The target is the receiver domain of a response regulator protein from Alphaproteobacteria. The site addressed by the binder, a nanobody, was a largely helical surface and its neighbouring loops, with nonpolar side chains flanked by acidic ones.

Target sequence: MMSTEEKDVVFVLDDDEAVRESLKFSLELEGYAVRTCAEGHELLKHPDLARARCLILDYRMPRMDGFEVLDCLVAQRVGVPVILITSNASDALRRRAERVGVHQVLEKPLSDGALMENIQSLLSS

Starting nanobody: QLQLVESGGGLVQAGGSMRLSCAASRNIANYPVGWHRQAPGKQRELVAKIMRDITGYADSVKGRFTISRDNTKNTVYLQMNSLKVEDTAVYYCAAFEDELLRSYWGQGTQVTVSS

The two are predicted to dock like this:
């Protein structure tokens, strides 16, 4: 039986409440401690960010794209591993993601279990 | 495309009951579905959720609201009992598709609770 204090912390950044709540629900069932943020500035100020094991980030958000958030993380020297999710993972996007240190780029539509498998792989490396 | 249509809202006296329906244009049996509400001048908040057979509620509605699902009709319900004036809001249904990490929202139904 695991205590909540020993769970890996995963962040979800998405401006859609249903996306945040649904991912939180699914990730908690997998045993993660989840923090959700609606906006990039909320994420960047979050006290738990420095100890986060993973950040899940959608490339396209209505008010702030994912690379604007990533550029801020780099500028603040935050080393949280990032999984970037996009509907169009072009070579140019993958190169840009590599330059800012994104750990994984996942292209939608995702296969069953793909997100959870990638989180587990990231945490075991 | 998935379309969601809420119905069942209207005017009700405090202490009364009302049932909202969220009809989906296709099968949503495996989708997490939530009821959200937005009162005037306030942020939208999740009030009830269902995923398979697991349900959850905001503290402000526990014991008064019940979410349920009829998969034969592709419909999710919100039964609201012991309604209070502070329950006045536009109520929205949302479903989550995990392959696309995408939500689908209805246009909302107004619930007004009079004292």
């Amino acid at each position: 039986m695991m205590s909540t204090e020993e769970k890996d912390v995963v962040f979800v950044l998405d401006d859609d409440e249903a996306v945040r709540e649904s991912l939180k629900f699914s990730l908690e069932l997998e045993g993660y401690a989840v923090r959700t943020c609606a906006e990039g500035h909320e994420l960047l100020k979050h006290p738990d960010l420095a100890r986060a094991r993973c950040l899940i980030l959608d490339y396209r958000m209505p008010r702030m794209d994912g690379f604007e958030v990533l550029d801020c993380l780099v500028a603040q020297r935050v080393g949280v591993p990032v999984i970037l999710i996009t509907s169009n993972a072009s070579d140019a996007l993958r190169r840009r993601a590599e330059r800012v240190g994104v750990h994984q780029v996942l292209e939608k539509p995702l296969s069953d279990g793909a997100l959870m498998e990638n989180i587990q792989s990231l945490l075991s490396s | 495309q998935l379309q969601l249509v809420e119905s069942g809202g209207g005017l009700v006296q405090a202490g009364g009951s009302m049932r909202l329906s969220c009809a989906a244009s296709r099968n949503i049996a495996n989708y997490p579905v939530g009821w959200h509400r937005q009162a005037p001048g306030k942020q939208r908040e999740l009030v009830a959720k269902i995923m398979r057979d697991i349900t959850g509620y905001a503290d402000s509605v526990k014991g008064r609201f019940t979410i349920s699902r009829d998969n034969t009709k592709n419909t999710v319900y919100l039964q609201m009992n012991s309604l209070k004036v502070e329950d006045t809001a536009v109520y929205y249904c949302a479903a989550f598709e995990d392959e696309l990490l995408r939500s689908y929202w209805g246009q909302g139904t107004q619930v007004t609770v009079s004292s």

Nothing was measured at the bench: all structures and outcomes came from computational prediction. Numbering is sequential along each chain and follows no antibody scheme.

At the start, the binder's CDR3 loop placed Phe96 and Leu101 on nonpolar parts of the site, while CDR2 covered target Phe25 and Leu29. Binder framework residues His36, Leu46 and Trp105 met the acidic stretch around target Asp16, Glu17 and Glu21. Each variant was built from and compared with the working design, meaning the best one so far, initially this starting nanobody.

## Variant 1: p.Phe96Met

The CDR3 swap p.Phe96Met gave a poorer predicted binder and was dropped. The phenylalanine ring had rested against target Val19, Ser22 and Leu23, whereas the methionine variant could not be placed reliably. Methionine is also nonpolar, so the loss suggested that this helical patch needed the broad, rigid face of a ring.

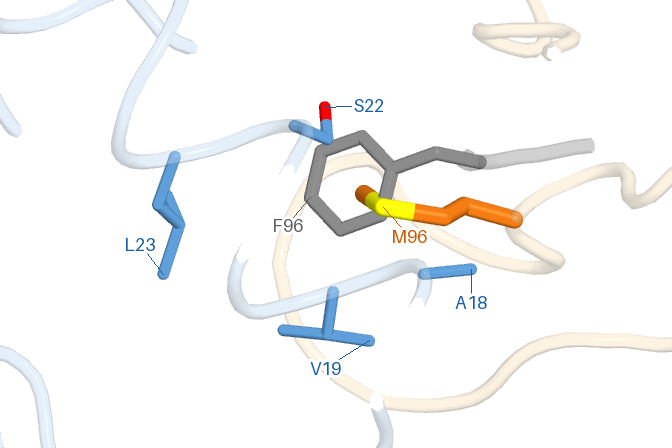
The p.Phe96Met swap near target Ala18, Val19, Ser22 and Leu23, with the old side chain gray, the new one orange and target residues blue. The close-ups each come from a single predicted structure, whose polar contacts are dashed; only those that persist from model to model count as bonds in the text.

## Variant 2: p.Ser103Tyr

With p.Ser103Tyr in CDR3, the nanobody was predicted to bind more weakly. Serine had hydrogen-bonded to target Asp16, and no dependable pose emerged with tyrosine. Both carry a hydroxyl, but tyrosine holds it at the end of a large ring that may not have fitted here. Serine stayed.

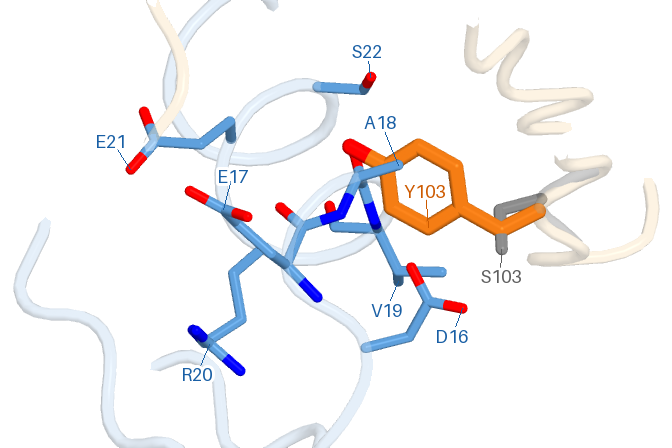
The p.Ser103Tyr variant laid onto the earlier pose, beside target Asp16 through Ser22.

## Variant 3: p.Phe96Trp and p.Glu99Asp

Combining p.Phe96Trp and p.Glu99Asp in CDR3 was disfavored by the calculation, and neither was kept. The first swap enlarged the ring lying on target Val19, Ser22 and Leu23. The second shortened a residue whose backbone bonded to that of target Leu110, while preserving a negative charge that had sat near target Asp112. The resulting pose was uncertain, and the two effects could not be separated.

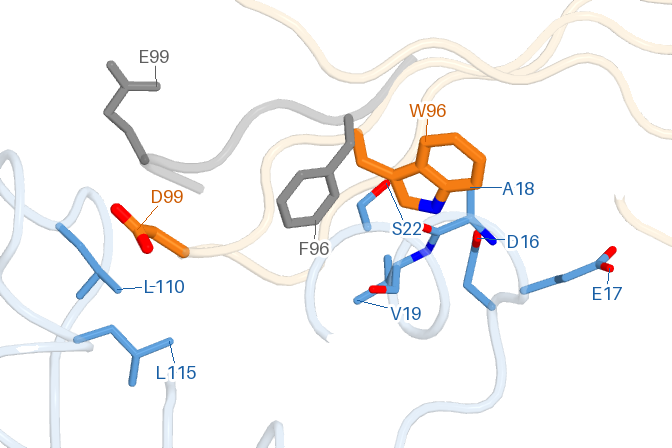
The p.Phe96Trp and p.Glu99Asp variant laid onto the earlier pose, near target Val19, Ser22, Leu110 and Leu115.

## Variant 4: p.Leu101Ser

The variant carrying p.Leu101Ser in CDR3 underperformed in silico and was set aside. Leucine had nestled against target Ile85 and Leu110; with serine, the complex had no well-defined arrangement. A small polar side chain was probably unable to cover these two hydrophobic residues.

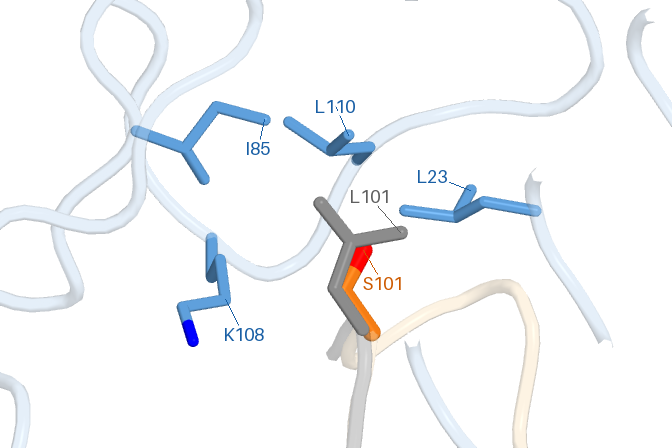
The p.Leu101Ser variant laid onto the earlier pose, with target Leu23, Ile85, Lys108 and Leu110.

## Variant 5: p.Pro32Leu

In CDR1, p.Pro32Leu weakened predicted binding, so proline remained. It had only grazed target Ser22, yet replacing it left the binder's placement in doubt. So light a contact explained little, although proline restricts the backbone and may have helped to shape the loop.

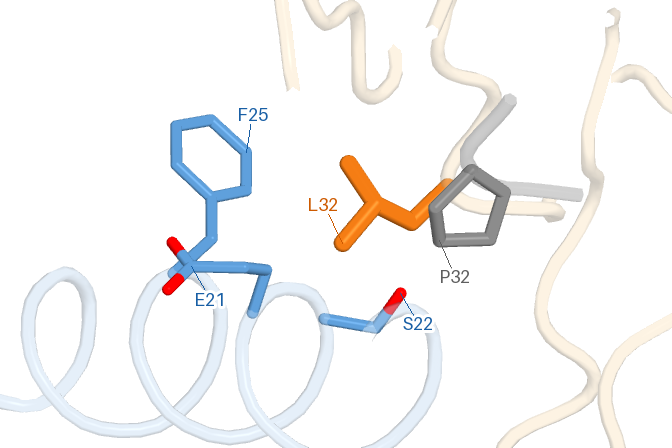
The p.Pro32Leu swap beside target Glu21, Ser22 and Phe25.

## Variant 6: p.Asp98Asn

The CDR3 swap p.Asp98Asn left predicted binding about the same and was not adopted. Both aspartate and asparagine just brushed target Leu110. Because the swap removed a charge while preserving size, that charge alone appeared to matter little.

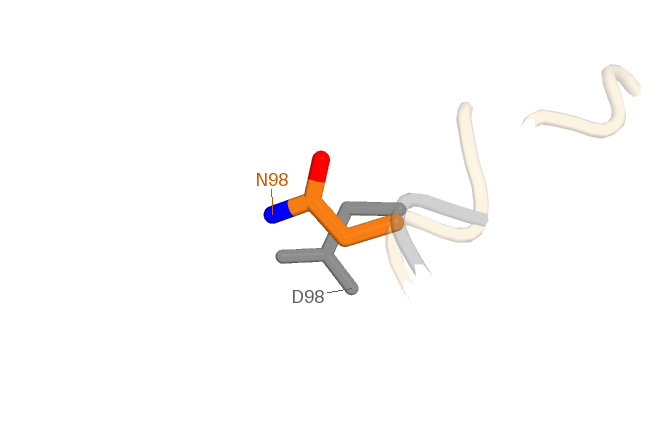
The p.Asp98Asn swap, with no target residue close enough to be drawn.

## Variant 7: p.Met51Leu

With p.Met51Leu in CDR2, the nanobody was predicted to bind far more tightly, and it became the working design. Leucine lay against target Phe25 just as methionine had, while binder Pro32 now settled onto target Ser22. The branched, less flexible leucine may have seated the binder more firmly on the aromatic ring, though the modest change in contacts did not fully explain so large a gain.

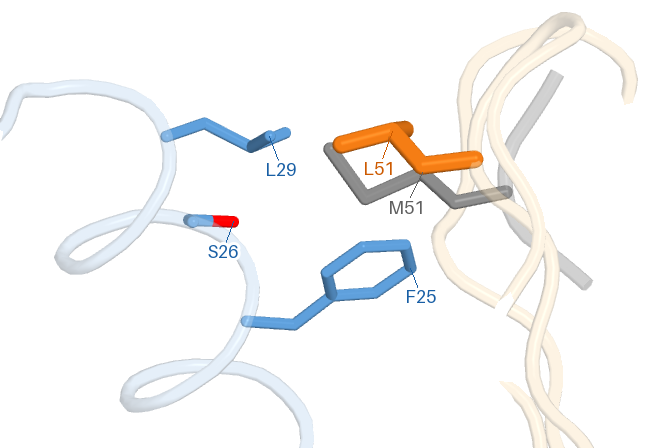
The p.Met51Leu swap beside target Phe25, Ser26 and Leu29.

## Variant 8: p.Leu101Asp and p.Ser103Met

Together, the CDR3 swaps p.Leu101Asp and p.Ser103Met made a poorer predicted binder, and both were discarded. The nanobody adopted a different pose. Its residue 101 left target Ile85 and Leu110 for contact with Ala33 and a salt bridge to Arg35, while its residue 103 traded the hydrogen bond to target Asp16 for contact with Leu29. Burying a charge among nonpolar residues is costly and might have driven the move, but neither swap was tested alone.

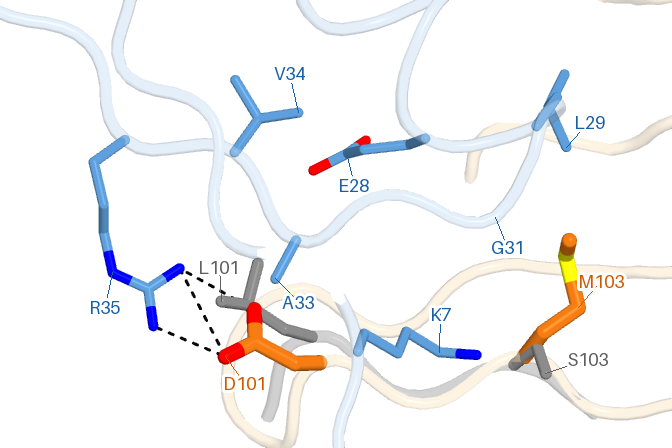
The p.Leu101Asp and p.Ser103Met swaps, with the old binder laid onto the new pose near target Leu29, Ala33 and Arg35.

## Variant 9: p.Arg102Phe

The calculation strongly disfavored p.Arg102Phe in CDR3, and arginine was retained. It had made no lasting contact with the target, yet the phenylalanine variant found no convincing pose. Direct contacts therefore offered no explanation. One possibility was that exchanging a charged side chain for a hydrophobic ring disturbed the loop.

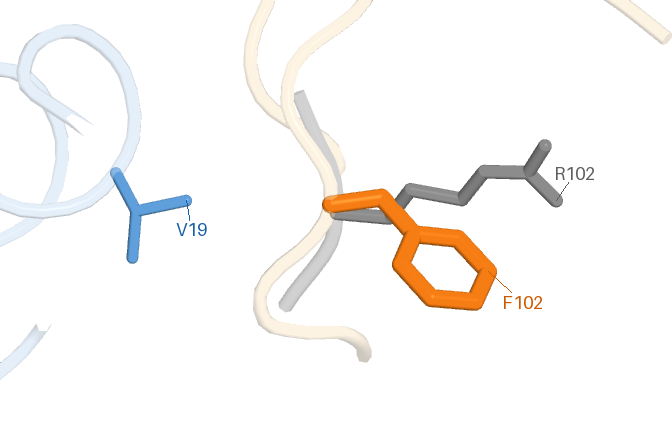
The p.Arg102Phe variant laid onto the earlier pose, near target Val19.

## Variant 10: p.Leu101Met

The variant with p.Leu101Met in CDR3 outperformed the working design in silico and replaced it. Methionine preserved leucine's contacts with target Ile85 and Leu110 and also reached Leu23 and Lys108. Its longer, flexible chain probably filled this nonpolar area more completely, a reading consistent with the losses in variants that put serine or aspartate here.

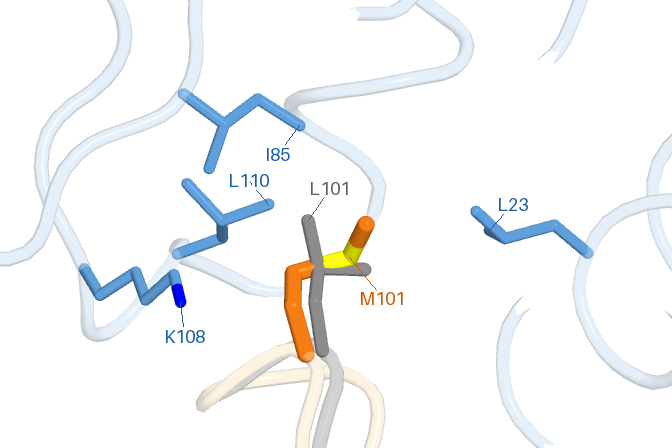
The p.Leu101Met swap among target Leu23, Ile85, Lys108 and Leu110.

## Variant 11: p.Phe96Leu

Introducing p.Phe96Leu in CDR3 produced a far poorer predicted binder, so phenylalanine stayed. Its ring had spanned target Val19, Ser22 and Leu23, and with leucine no trustworthy complex was obtained. As with methionine at this position, hydrophobic character alone seemed insufficient.

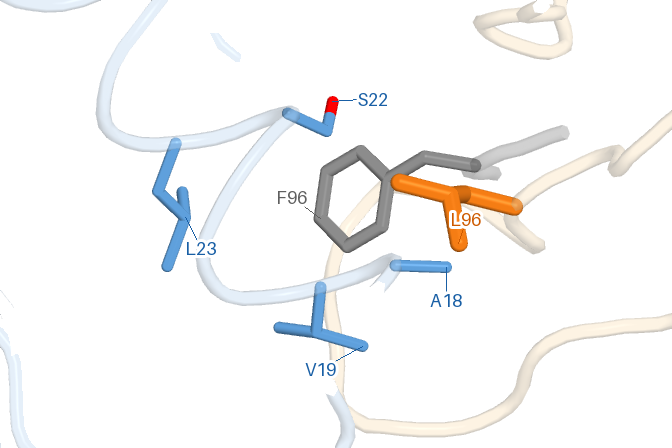
The p.Phe96Leu swap beside target Ala18, Val19, Ser22 and Leu23.

## Variant 12: p.Ser103Val

Predicted binding was essentially unchanged by p.Ser103Val in CDR3, which was not carried forward. Valine gave up the hydrogen bond to target Asp16 and leaned on Ala18 and Val19 instead. Elsewhere, binder Leu51 gained target Ser26, binder Pro32 lost target Ser22, and binder His36 lost both its hydrogen bond and its packing with target Glu17. These changes apparently cancelled, suggesting room for a compact side chain of either polarity.

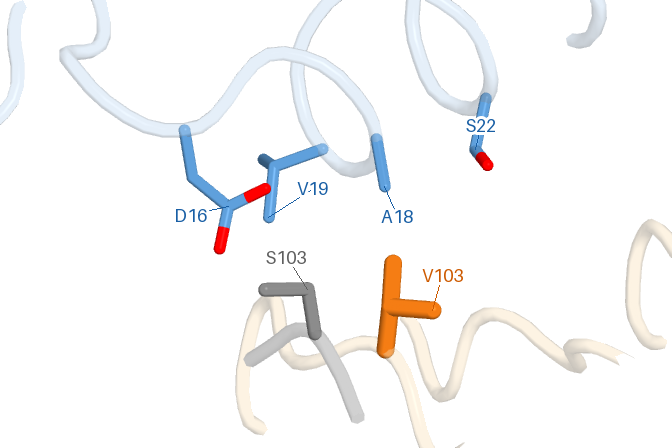
The p.Ser103Val swap near target Asp16, Ala18, Val19 and Ser22.

## Variant 13: p.Lys49Val

In CDR2, p.Lys49Val came out about level with the working design in the calculation, and lysine was kept. Each side chain lay against target Phe25. Lysine was probably contributing through the hydrocarbon part of its chain, a role that valine could fill without a charge.

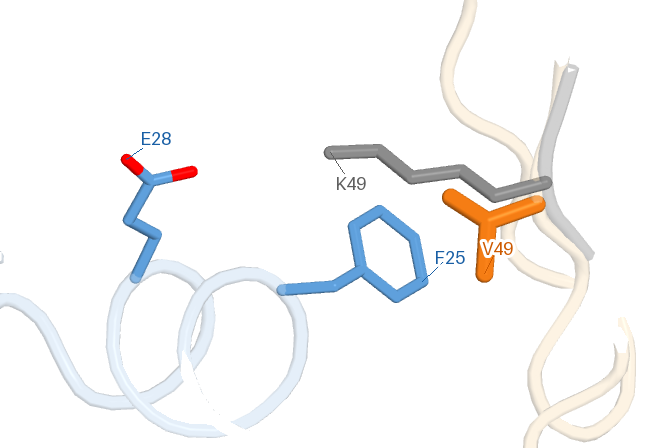
The p.Lys49Val swap beside target Phe25 and Glu28.

## Variant 14: p.Phe96Trp

Made on its own, the CDR3 swap p.Phe96Trp greatly weakened predicted binding and was rejected. Phenylalanine's fit against target Val19, Ser22 and Leu23 gave way to an uncertain pose. Tryptophan is aromatic too, but its larger double ring may have been the wrong shape for the space. This swap could thus have accounted for the loss in variant 3, although the working design had since changed.

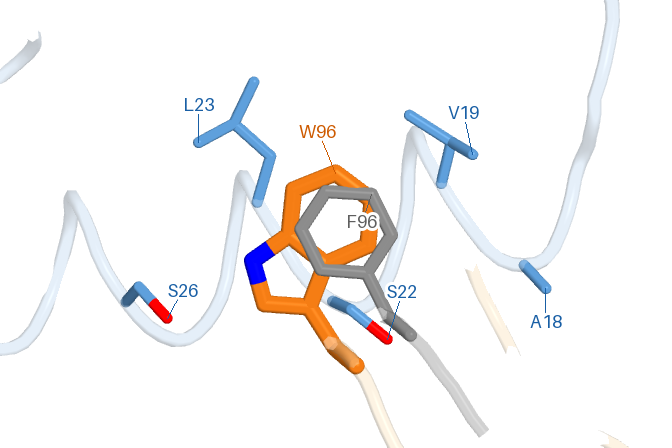
The p.Phe96Trp swap with target Ala18, Val19, Ser22, Leu23 and Ser26.

## Variant 15: p.Asp98Phe and p.Glu99Ser

Pairing p.Asp98Phe with p.Glu99Ser in CDR3 gave a better predicted binder, which became the working design. Where aspartate had merely skimmed target Leu110, phenylalanine pressed against target Leu23, Ser26 and Met116. Serine maintained the main-chain hydrogen bond to target Leu110, which needs no particular side chain. The gain may have reflected added nonpolar contact, the removal of two negative charges near an acidic target, or both; neither swap could be credited alone.

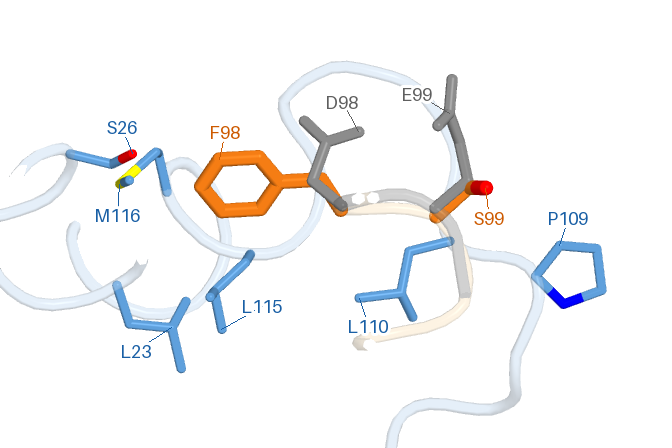
The p.Asp98Phe and p.Glu99Ser swaps near target Leu23, Ser26, Leu110 and Met116.

## Variant 16: p.Phe96Gln

The p.Phe96Gln variant in CDR3 underperformed by a wide margin in silico and was dropped. Without the ring on target Val19, Ser22 and Leu23, the binder could not be positioned with confidence. Glutamine's flexible chain and polar amide were presumably a poor match for this mostly nonpolar patch.

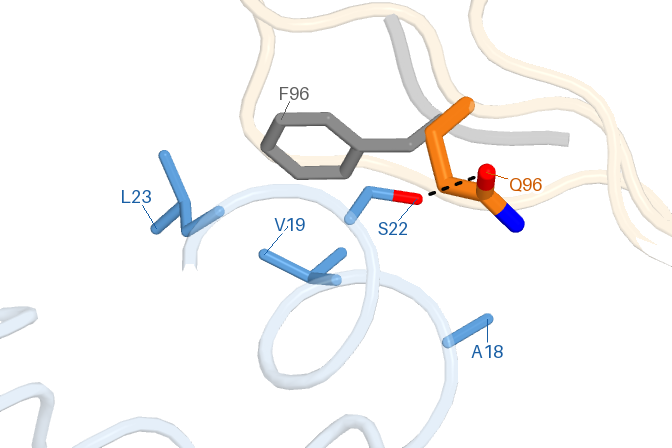
The p.Phe96Gln swap beside target Ala18, Val19, Ser22 and Leu23.

## Variant 17: p.Phe96Gly

With p.Phe96Gly in CDR3, the nanobody was expected to bind far more weakly, and the working design stood. Glycine removed the whole side chain that had covered target Val19, Ser22 and Leu23, and no reliable pose remained. It probably left a gap at the interface and may also have loosened the loop.

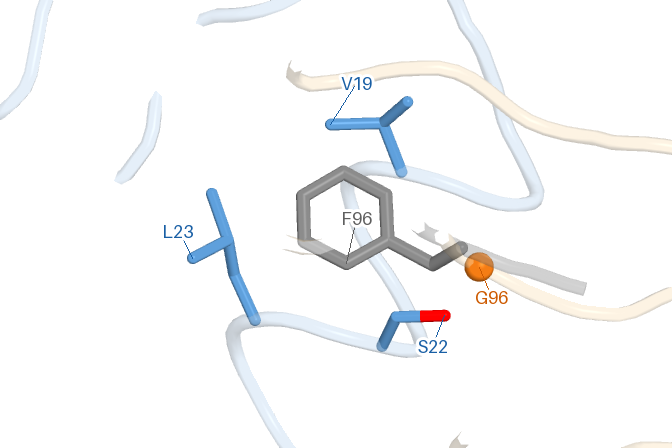
The p.Phe96Gly swap near target Val19, Ser22 and Leu23.

## Variant 18: p.Lys49Phe

The CDR2 swap p.Lys49Phe was disfavored by the calculation and was not kept. Phenylalanine retained lysine's contact with target Phe25 and added Ser22, so the contacts alone did not explain the loss. Since uncharged valine had been tolerated, the bulk of a rigid ring seemed a likelier cause than the missing charge.

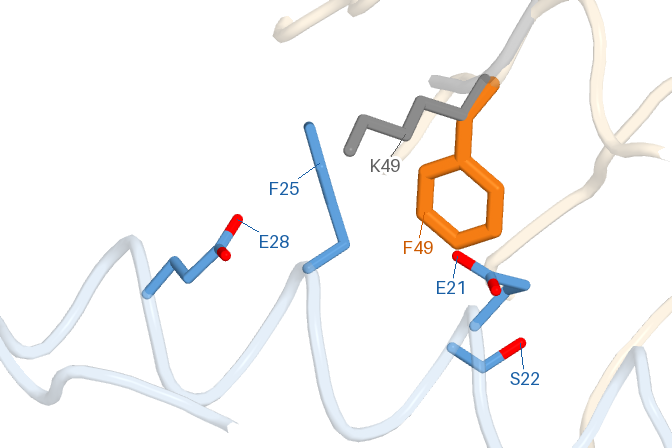
The p.Lys49Phe swap among target Glu21, Ser22, Phe25 and Glu28.

## Variant 19: p.Thr55Ser

Making p.Thr55Ser in CDR2 had no appreciable effect on predicted binding, and threonine remained. Neither residue touched the target consistently, so the methyl group that distinguishes them probably had little role at the interface.

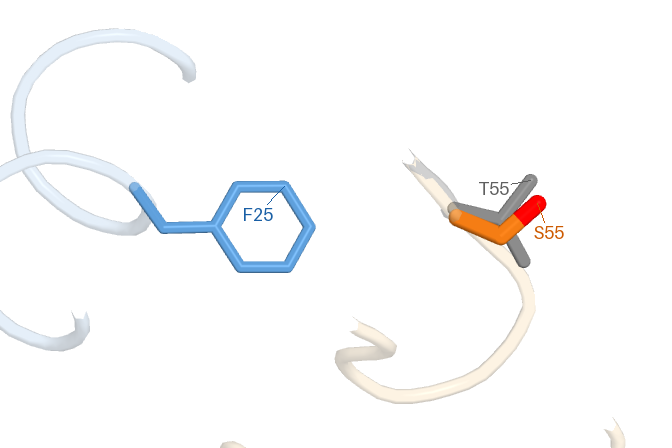
The p.Thr55Ser swap, shown with target Phe25.

## The final design and its interface

The best design overall was variant 15, which carried p.Met51Leu, p.Asp98Phe, p.Glu99Ser and p.Leu101Met. It was predicted to bind far more tightly than the starting nanobody, and its interface was modelled with confidence.

Final nanobody: QLQLVESGGGLVQAGGSMRLSCAASRNIANYPVGWHRQAPGKQRELVAKILRDITGYADSVKGRFTISRDNTKNTVYLQMNSLKVEDTAVYYCAAFEFSLMRSYWGQGTQVTVSS

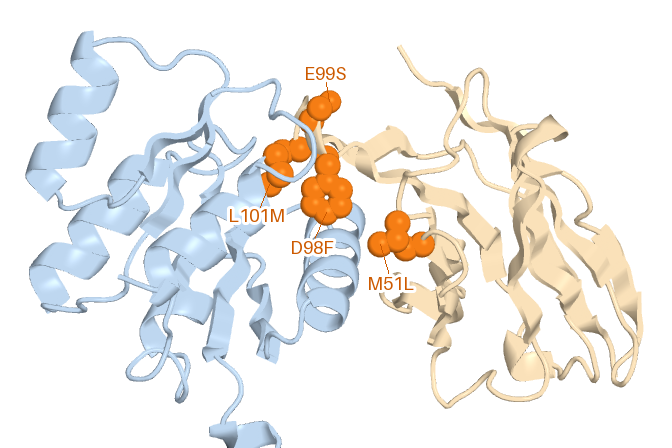
The whole final complex, with the target pale blue, the binder pale orange and side chains that differ from the start as orange spheres.

The predictions favored a binder that covered the target's nonpolar surface with closely fitting side chains. In CDR3, this meant phenylalanine at 96 on target Val19, Ser22 and Leu23, and methionine at 101 on target Leu23, Ile85 and Leu110. Binder Phe98 and Ser99 were favored as a pair, with the ring extending to target Met116. In CDR2, leucine was much preferred to methionine at 51, where it joined binder Ile54 and Lys49 around target Phe25; valine served about equally well at 49.

Polar contacts bordered this core. Binder Ser103 and Trp105 hydrogen-bonded to target Asp16, although valine was also tolerated at 103. Target Glu17 formed hydrogen bonds with binder His36 and Leu46 and a salt bridge with binder Arg44, while backbone hydrogen bonds tied binder residues 99 and 100 to target Leu110 and Lys108.

On the binder, the predictions argued against every replacement tried for Phe96, a small polar residue at 101, and aromatic rings at 49 or 103. They also favored keeping Pro32 over leucine and Arg102 over phenylalanine, even though those residues made little or no contact with the target.